Target, a DUF4286 family protein from an Alphaproteobacteria bacterium: MIGSEWLLVVTVDVDADVEADWNTWYDTVHAPDALACPGVRNCVRLVDERPARVRGMDSRPGDNGRAYITIYEIDGPHVLETKEFQAMRGWAHFADKVRSTTRCYRTTRKEFARR
Starting binder, an antibody Fv given as heavy chain (HC) and light chain (LC): VH: QVQLVQSGAEVKKPGSSVKVSCKASGGTSNYQRFSWVRQAPGQGLEWMGWITLIPGRPNYAQKFQGRVIITADESSNTAYMELNSLKSEDTAVYYCAKLLLVKDSGGSPTPGWVMDIWGQGTMVTVSS VL: DIVLTQTPLSLPVSLGDQASISCRSSQSLLQSNGINALHWYLQKPGQSPKLLIYKASDRASGVPDRFSGSGSGTDFTLKISRVEAEDLGVYFCSQSAVFYPRTFGAGTKLELK

Predicted complex (target, then binder):
Amino acid sequence: MIGSEWLLVVTVDVDADVEADWNTWYDTVHAPDALACPGVRNCVRLVDERPARVRGMDSRPGDNGRAYITIYEIDGPHVLETKEFQAMRGWAHFADKVRSTTRCYRTTRKEFARR
Amino acid sequence: QVQLVQSGAEVKKPGSSVKVSCKASGGTSNYQRFSWVRQAPGQGLEWMGWITLIPGRPNYAQKFQGRVIITADESSNTAYMELNSLKSEDTAVYYCAKLLLVKDSGGSPTPGWVMDIWGQGTMVTVSS
Amino acid sequence: DIVLTQTPLSLPVSLGDQASISCRSSQSLLQSNGINALHWYLQKPGQSPKLLIYKASDRASGVPDRFSGSGSGTDFTLKISRVEAEDLGVYFCSQSAVFYPRTFGAGTKLELK
């Protein structure tokens, strides 16, 4: 499990026609800038391997895009209010090609070990 | 080999504006980042702001917020810095610098852009 | 903004001397990945600054091994093992520990006695 008390979780659906460019921007500009913000510790990016085959959860026909998650380990919710974080957040010129949700989570401190 | 060539020296009156250009030649990238740094005569270096060439979003040091406009033209690989409402204390050499994204020993990007390649500087003199 | 304090501001030397320049930061420059976001620049007379050391201790391309950087957190040192004439100029430390702004130390002028 992630060892940080606080997580910032960003879920993103990106249009297929900009996906490659958006990933290049994310990896070379956006994530490094986020990691330079006070109180941002680590960042991991996830991509769906294929749409889940759960009723009502599949990508719609014609969407063609992929779903992504970014998980930031942060010191606490105050990180979101720093001038540095405010200046770097957002989707820049991708804003109308991306649908995203951002939520700040605190661990319940309940971790369940296997075996 | 990347080189940065800046526009020539300028003499300006107080209250006017100056726009300095910085053209990168050689190597191209979708996401080059350029800083502007100034140095008054006999003084140290002062970071003014930067821009990523694409998407062209600048960030400014607080001191210059509202007076500086940093722009970029991706087609000509050129960054611009415009400083408005000039005062005599704005007399300085203005440098552009191309930033390099720092990577760890495994080749992964890390936080912290470093100013790697610098232009020759542009002297701007503000006098009556 | 992160304040960088360099000492000394002027460092008179003879050629062949060892030289040491200090940079102290108002806050830690050690990133969560273990990298120190502290860099050194040399500005020779009449020239633009040039990157000398980055990440506290890594030499930029073409920089001789007589230059070494050390330190972590808030205290950093640049050393020159044998000063040569081409090393004269002003040395600046700079930080990239936050998204912006970049800041610089006031500079250390390395000059002949």

Residues were numbered sequentially along each chain. The site considered here was built mainly from two helical stretches of the target. The first ran from Asp21 to Ala36 and mixed acidic residues (Asp21, Asp27, Asp33) with Trp25, Val29, Pro32 and Leu35. The second, Lys83 to Met88, led into a loop holding Arg89, Ala92, His93 and Phe94. It was therefore a surface of greasy patches interrupted by charge. Both the interfaces and the binding outcomes described here were computed from modelled structures; none was measured. The starting design had no reliably modelled interface, so its contacts could not be assigned.

The first candidate combined two substitutions: HC Thr110Gly in CDR-H3, which removed a small polar side chain, and LC Phe99Trp in CDR-L3, which enlarged an aromatic one. Neither original residue had a dependable contact to lose. Against the target, the double variant was predicted to perform worse than the working design, which stayed as it was. The new model was equally uncertain, and the pairing left open which change did the harm.

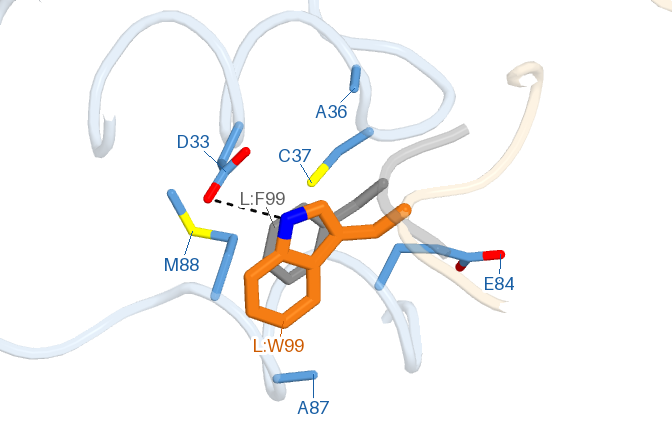
Close-up of LC Phe99Trp, with the old side chain in gray, the new one in orange and target residues, including Asp33, Ala36 and Glu84, in blue. Each close-up shows one of several predicted models, with close polar atoms joined by dashes; the description keeps to bonds found in a majority of the models.

The next candidate carried HC Tyr31Lys in CDR-H1, exchanging an aromatic ring with a hydroxyl for a flexible, positively charged chain. What Tyr31 touched was still unclear. The substitution seemed, by prediction, to hurt binding, and Tyr31 was kept. No trustworthy contact appeared for Lys31; loss of the aromatic ring may have been the cost.

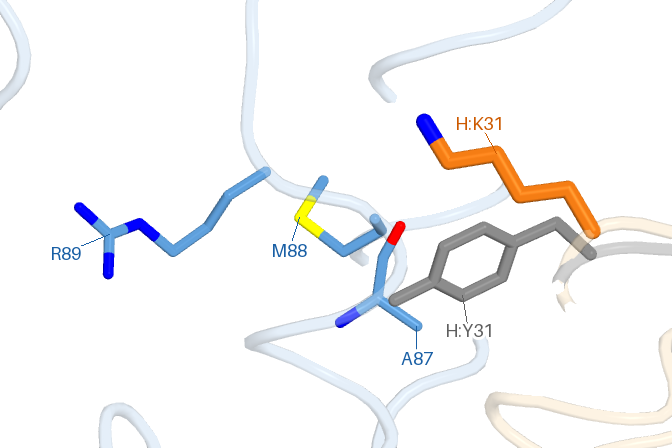
Close-up of HC Tyr31Lys, the old binder laid onto the new pose, with target residues Ala87, Met88 and Arg89.

LC Tyr100Lys made a similar exchange in CDR-L3, again at a residue whose contacts had not been resolved. The variant showed unchanged predicted binding, and the working design was retained. With neither side chain placed reliably, the contacts did not explain why this exchange was tolerated.

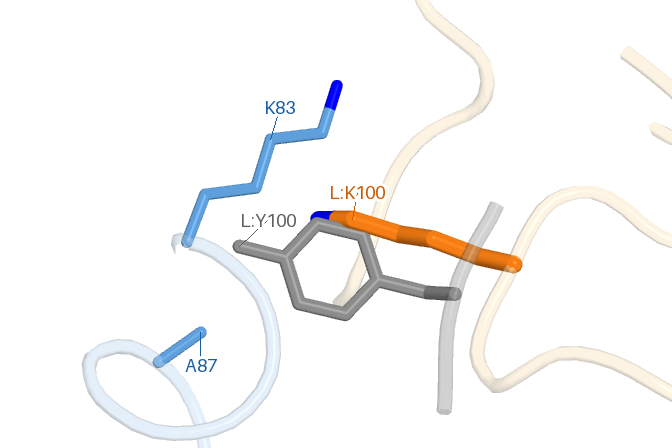
Close-up of LC Tyr100Lys, with target residues Lys83 and Ala87.

HC Tyr31 was then replaced by aspartate, Tyr31Asp, giving a short, negatively charged side chain where the contacts of the tyrosine remained undefined. With this substitution, the binder was predicted to grip the target worse, so Tyr31 stayed. The model still offered no firm contact. Since lysine had also fared worse here, a simple preference for one sign of charge was an unlikely explanation.

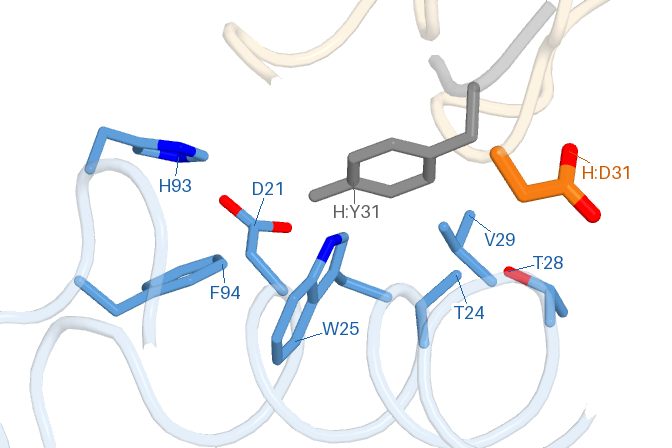
Close-up of HC Tyr31Asp, with target residues including Asp21, Trp25, Val29 and His93.

Another candidate joined HC Tyr31Arg to LC Ser32Asp, in CDR-L1, where a small polar residue became acidic. Neither starting residue had an assigned partner. The double variant was predicted to be a weaker binder than the working design, which was not altered. Both new side chains lacked reliable contacts, and the effects of the two changes could not be separated.

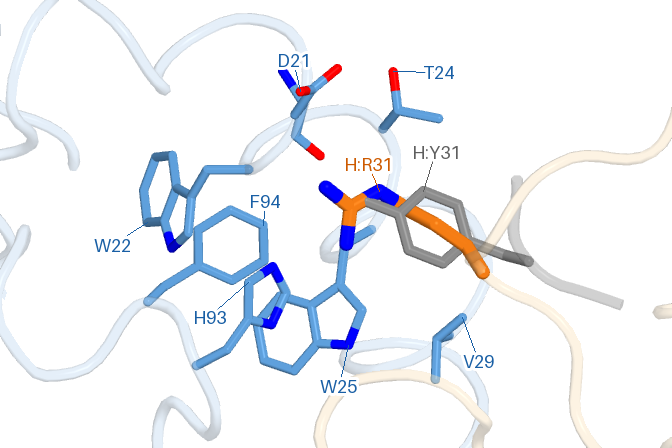
Close-up of HC Tyr31Arg from the candidate that also carried LC Ser32Asp, with target residues including Asp21, Trp25 and His93.

HC Tyr31Arg returned, this time with HC Asn59Trp in CDR-H2, which put a large aromatic group in place of a polar side chain. The original contacts at both positions were unresolved. Against the target, this pair was predicted to perform worse than the working design, and neither change was carried forward. Again the model gave no dependable contacts, so the result could not be assigned to arginine or tryptophan alone.

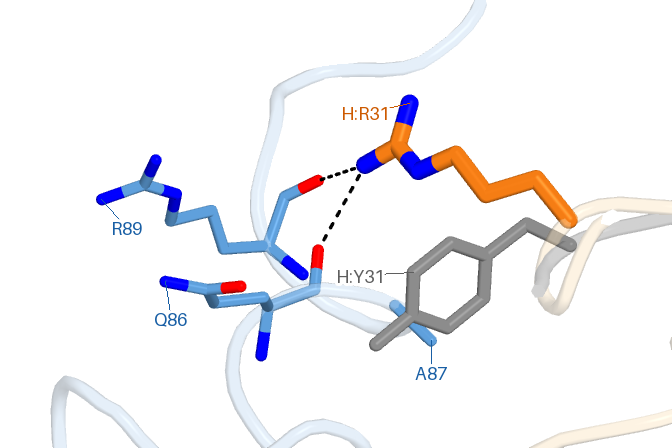
Close-up of HC Tyr31Arg from the candidate that also carried HC Asn59Trp, the old binder laid onto the new pose, with target residues Gln86, Ala87 and Arg89.

HC Tyr31Val tested an uncharged, nonpolar side chain at the same CDR-H1 position, still without a clear view of what the tyrosine did. The substitution seemed, by prediction, to hurt binding, and the working design kept its tyrosine. The modelled contacts remained uncertain. Valine, like lysine and aspartate, lacks an aromatic ring, which was consistent with a need for one here.

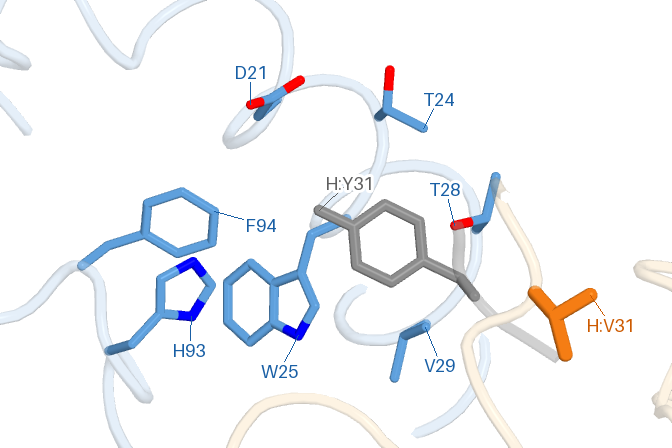
Close-up of HC Tyr31Val, with target residues including Asp21, Trp25, Val29 and His93.

In CDR-L3, LC Ala97Trp replaced a very small side chain with the largest aromatic one. No contact had been established for Ala97. The variant showed unchanged predicted binding, and alanine was kept. Trp97 gained no reliable contact either, so the added bulk may simply have found little to bind.

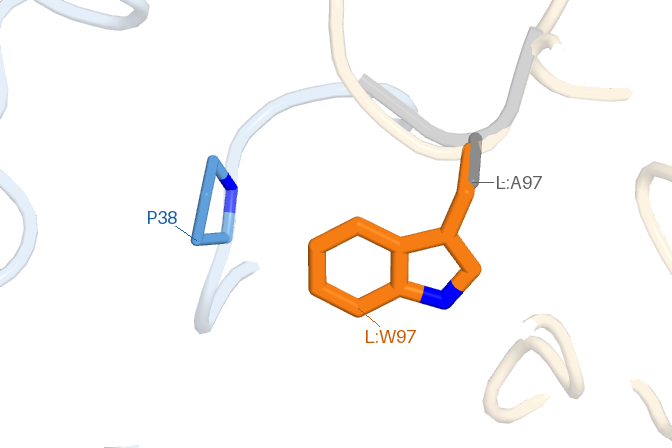
Close-up of LC Ala97Trp, with target residue Pro38.

The following candidate paired HC Tyr31Met, a flexible nonpolar replacement, with LC Tyr100Pro, which introduced a rigid residue into CDR-L3. Contacts of both tyrosines were still undefined. With these substitutions, the binder was predicted to grip the target worse, and both tyrosines remained. No trustworthy interface emerged, and the pair did not reveal which loss mattered.

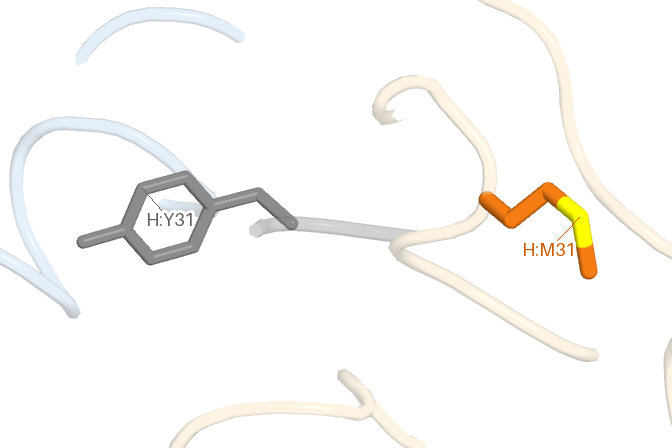
Close-up of HC Tyr31Met from the candidate that also carried LC Tyr100Pro, the old binder laid onto the new pose, with no target residue close enough to be drawn.

Next came HC Ile54Phe in CDR-H2, which brought in an aromatic ring, together with LC Phe99Leu in CDR-L3, which removed one. Neither original side chain had a resolved partner. The double variant was predicted to be a stronger binder than the working design and replaced it. HC Phe54 now packed against target His93, while LC Leu99 lay against Asp33, Ala36 and Glu84 and formed a backbone-to-backbone hydrogen bond with Ala36. Contact between two aromatic groups may have helped at position 54, but the gain could not be divided between the changes.

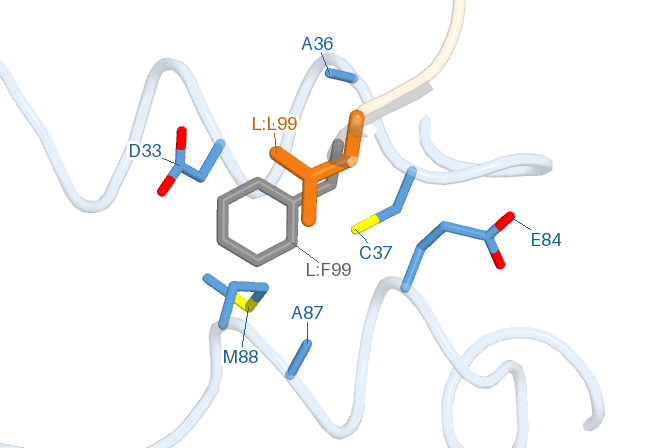
Close-up of LC Phe99Leu, with target residues including Asp33, Ala36 and Glu84.

With contacts now visible, LC Tyr100 was seen to graze target Lys83, Glu84 and Ala87. The new candidate replaced it with histidine, Tyr100His. Against the target, this variant was predicted to perform worse than the working design, and Tyr100 was retained. Its contacts could no longer be assigned with confidence, so they did not explain the loss. The earlier lysine exchange, though neutral, had been tried in a different working design.

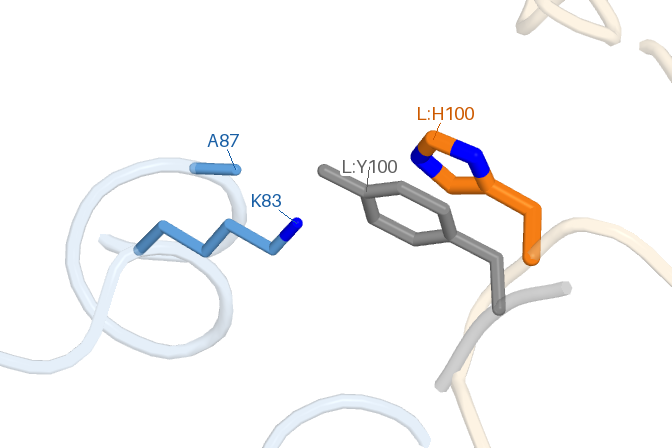
Close-up of LC Tyr100His, with target residues Lys83 and Ala87.

The next candidate carried HC Tyr31Ile and HC Phe54Ser. In the working design, Tyr31 hydrogen-bonded to target Asp21 and packed against Asp21, Thr24, Trp25 and Val29; Phe54 packed against His93. The combination seemed, by prediction, to hurt binding, and both aromatic residues stayed. Ile31 kept no lasting contact with the target, while Ser54 exchanged packing for a hydrogen bond to His93. Isoleucine cannot supply the tyrosine's hydroxyl or ring, a likely part of the loss, although the serine's share was unknown.

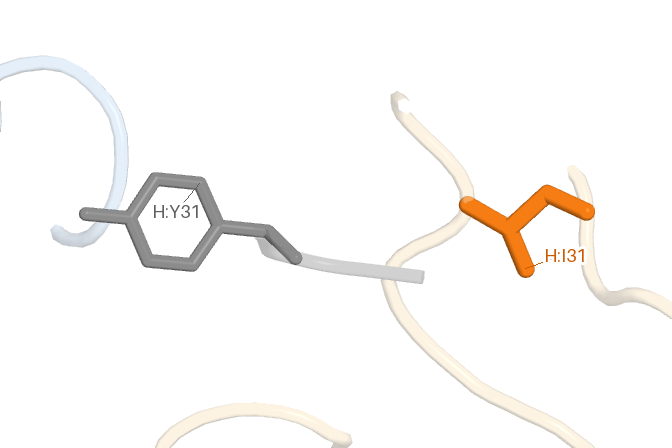
Close-up of HC Tyr31Ile from the candidate that also carried HC Phe54Ser, the old binder laid onto the new pose, with no target residue close enough to be drawn.

HC Tyr31Glu was then joined to HC Leu101Phe in CDR-H3. Tyr31 held the same contacts with Asp21, Thr24, Trp25 and Val29, and Leu101 packed against target Thr28. The double variant showed poorer predicted binding, leaving the working design in place. Neither replacement had a dependable contact. Placing glutamate near acidic Asp21 may have been unfavorable, but the phenylalanine could have contributed too.

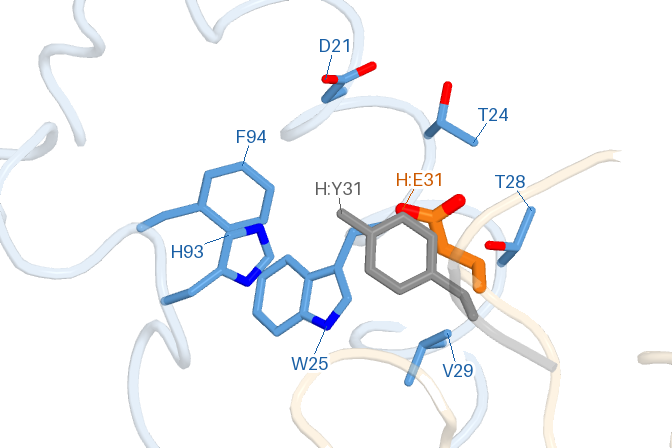
Close-up of HC Tyr31Glu from the candidate that also carried HC Leu101Phe, with target residues including Asp21, Trp25, Val29 and His93.

HC Trp113Arg changed a bulky aromatic side chain in CDR-H3 to a long, positively charged one. Trp113 had made only slight contact with target Pro32 and Asp33. With this substitution, the binder was predicted to grip the target better, and Arg113 entered the working design. Its side chain formed a salt bridge with Asp33 and a hydrogen bond to the backbone of Thr28. The opposite charges of arginine and aspartate offered a likely reason for the gain.

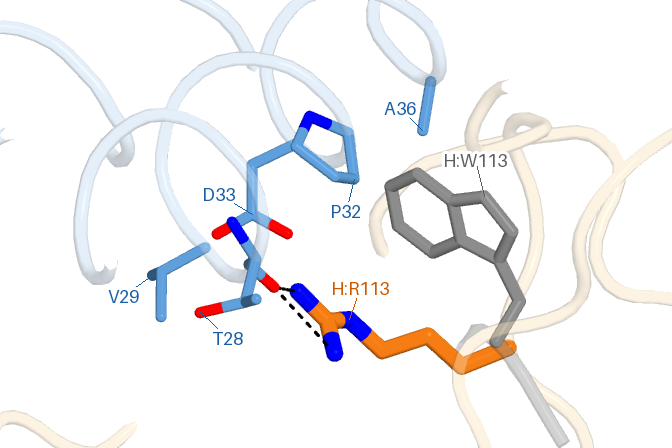
Close-up of HC Trp113Arg, with target residues including Thr28, Pro32 and Asp33.

HC Leu101Ile then tested a side chain of the same size but different branching. Leu101 packed against target Thr28 and Pro32. The variant was predicted to be a weaker binder than the working design, so leucine was kept. Ile101 only skimmed Thr28 and lost Pro32, while HC Pro55 gained packing against target Ala92. The altered side-chain shape probably fitted this patch less well, and the new contact elsewhere did not make up for it.

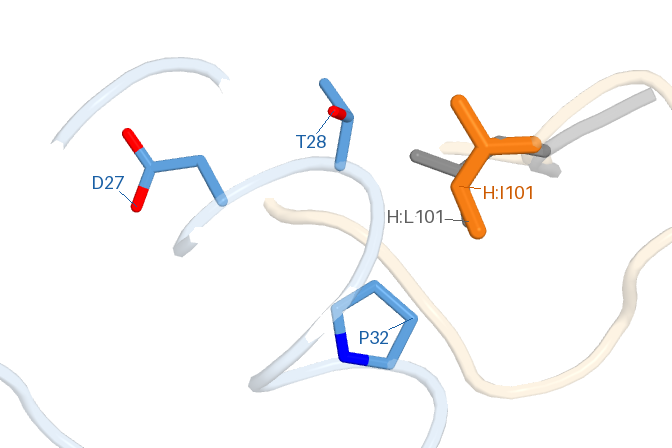
Close-up of HC Leu101Ile, with target residues Asp27, Thr28 and Pro32.

In CDR-H2, HC Pro55Gly removed a rigid ring that had only lightly touched target Ala92 and His93. Against the target, this variant was predicted to perform better than the working design, and Gly55 was carried forward. Gly55 itself made the same light contacts. Around it, HC Thr52 packed against Val29, the backbone of HC Phe54 hydrogen-bonded to His93, and the side chain of HC Arg57 hydrogen-bonded to the backbone of Arg89. Glycine's greater flexibility may have let the loop settle more favorably.

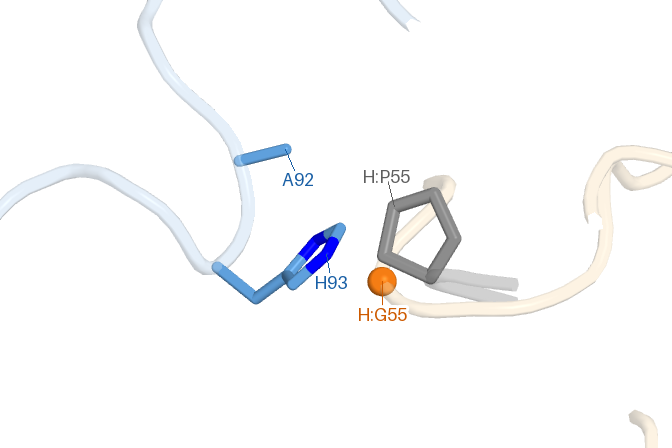
Close-up of HC Pro55Gly, with target residues Ala92 and His93.

The overall best was this last working design, with HC Ile54Phe, Pro55Gly and Trp113Arg and LC Phe99Leu. It was predicted to bind far better than the start, through an interface modelled with moderate confidence.
Best design, HC and LC: VH: QVQLVQSGAEVKKPGSSVKVSCKASGGTSNYQRFSWVRQAPGQGLEWMGWITLFGGRPNYAQKFQGRVIITADESSNTAYMELNSLKSEDTAVYYCAKLLLVKDSGGSPTPGRVMDIWGQGTMVTVSS VL: DIVLTQTPLSLPVSLGDQASISCRSSQSLLQSNGINALHWYLQKPGQSPKLLIYKASDRASGVPDRFSGSGSGTDFTLKISRVEAEDLGVYFCSQSAVLYPRTFGAGTKLELK

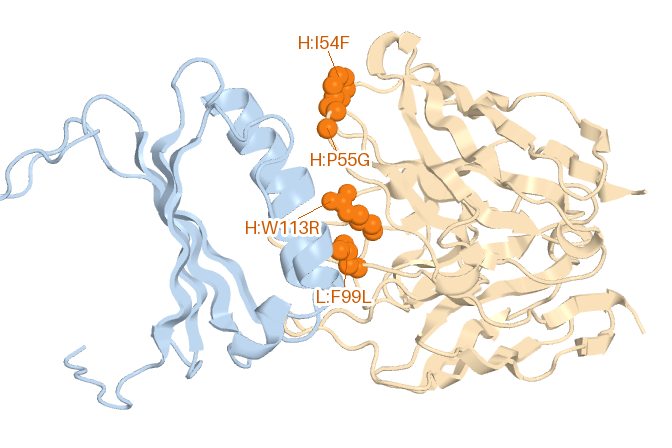
The whole final complex, with the target in pale blue, the binder in pale orange and the side chains that differ from the start as orange spheres.

For this target, the predictions favored an aromatic residue with a hydroxyl at HC position 31. In the final model, Tyr31 hydrogen-bonded to Asp21 and His93 and packed across Thr24, Trp25 and Val29. Every replacement tried there ranked worse, whether charged or nonpolar, though only lysine, aspartate and valine were tested alone.

In CDR-H3, they favored leucine at 101, against Thr28 and Pro32, and a positive charge at 113, facing Asp33. HC Arg33 also formed a salt bridge with Asp33, but was never varied. In CDR-H2, flexible glycine was favored over proline at 55. Phenylalanine at 54 suited His93 in the model, but its value was never isolated.

On the light chain, Leu99 was a reasonable choice beside Asp33, Ala36 and Glu84, again with shared credit. Tyr100 was best kept: it packed against Lys83 and Ala87, and histidine ranked worse, although lysine had been neutral in the starting design. The predictions advised against giving up the tyrosine at HC 31 or changing the shape of HC Leu101, and gave no reason to add bulk at LC 97.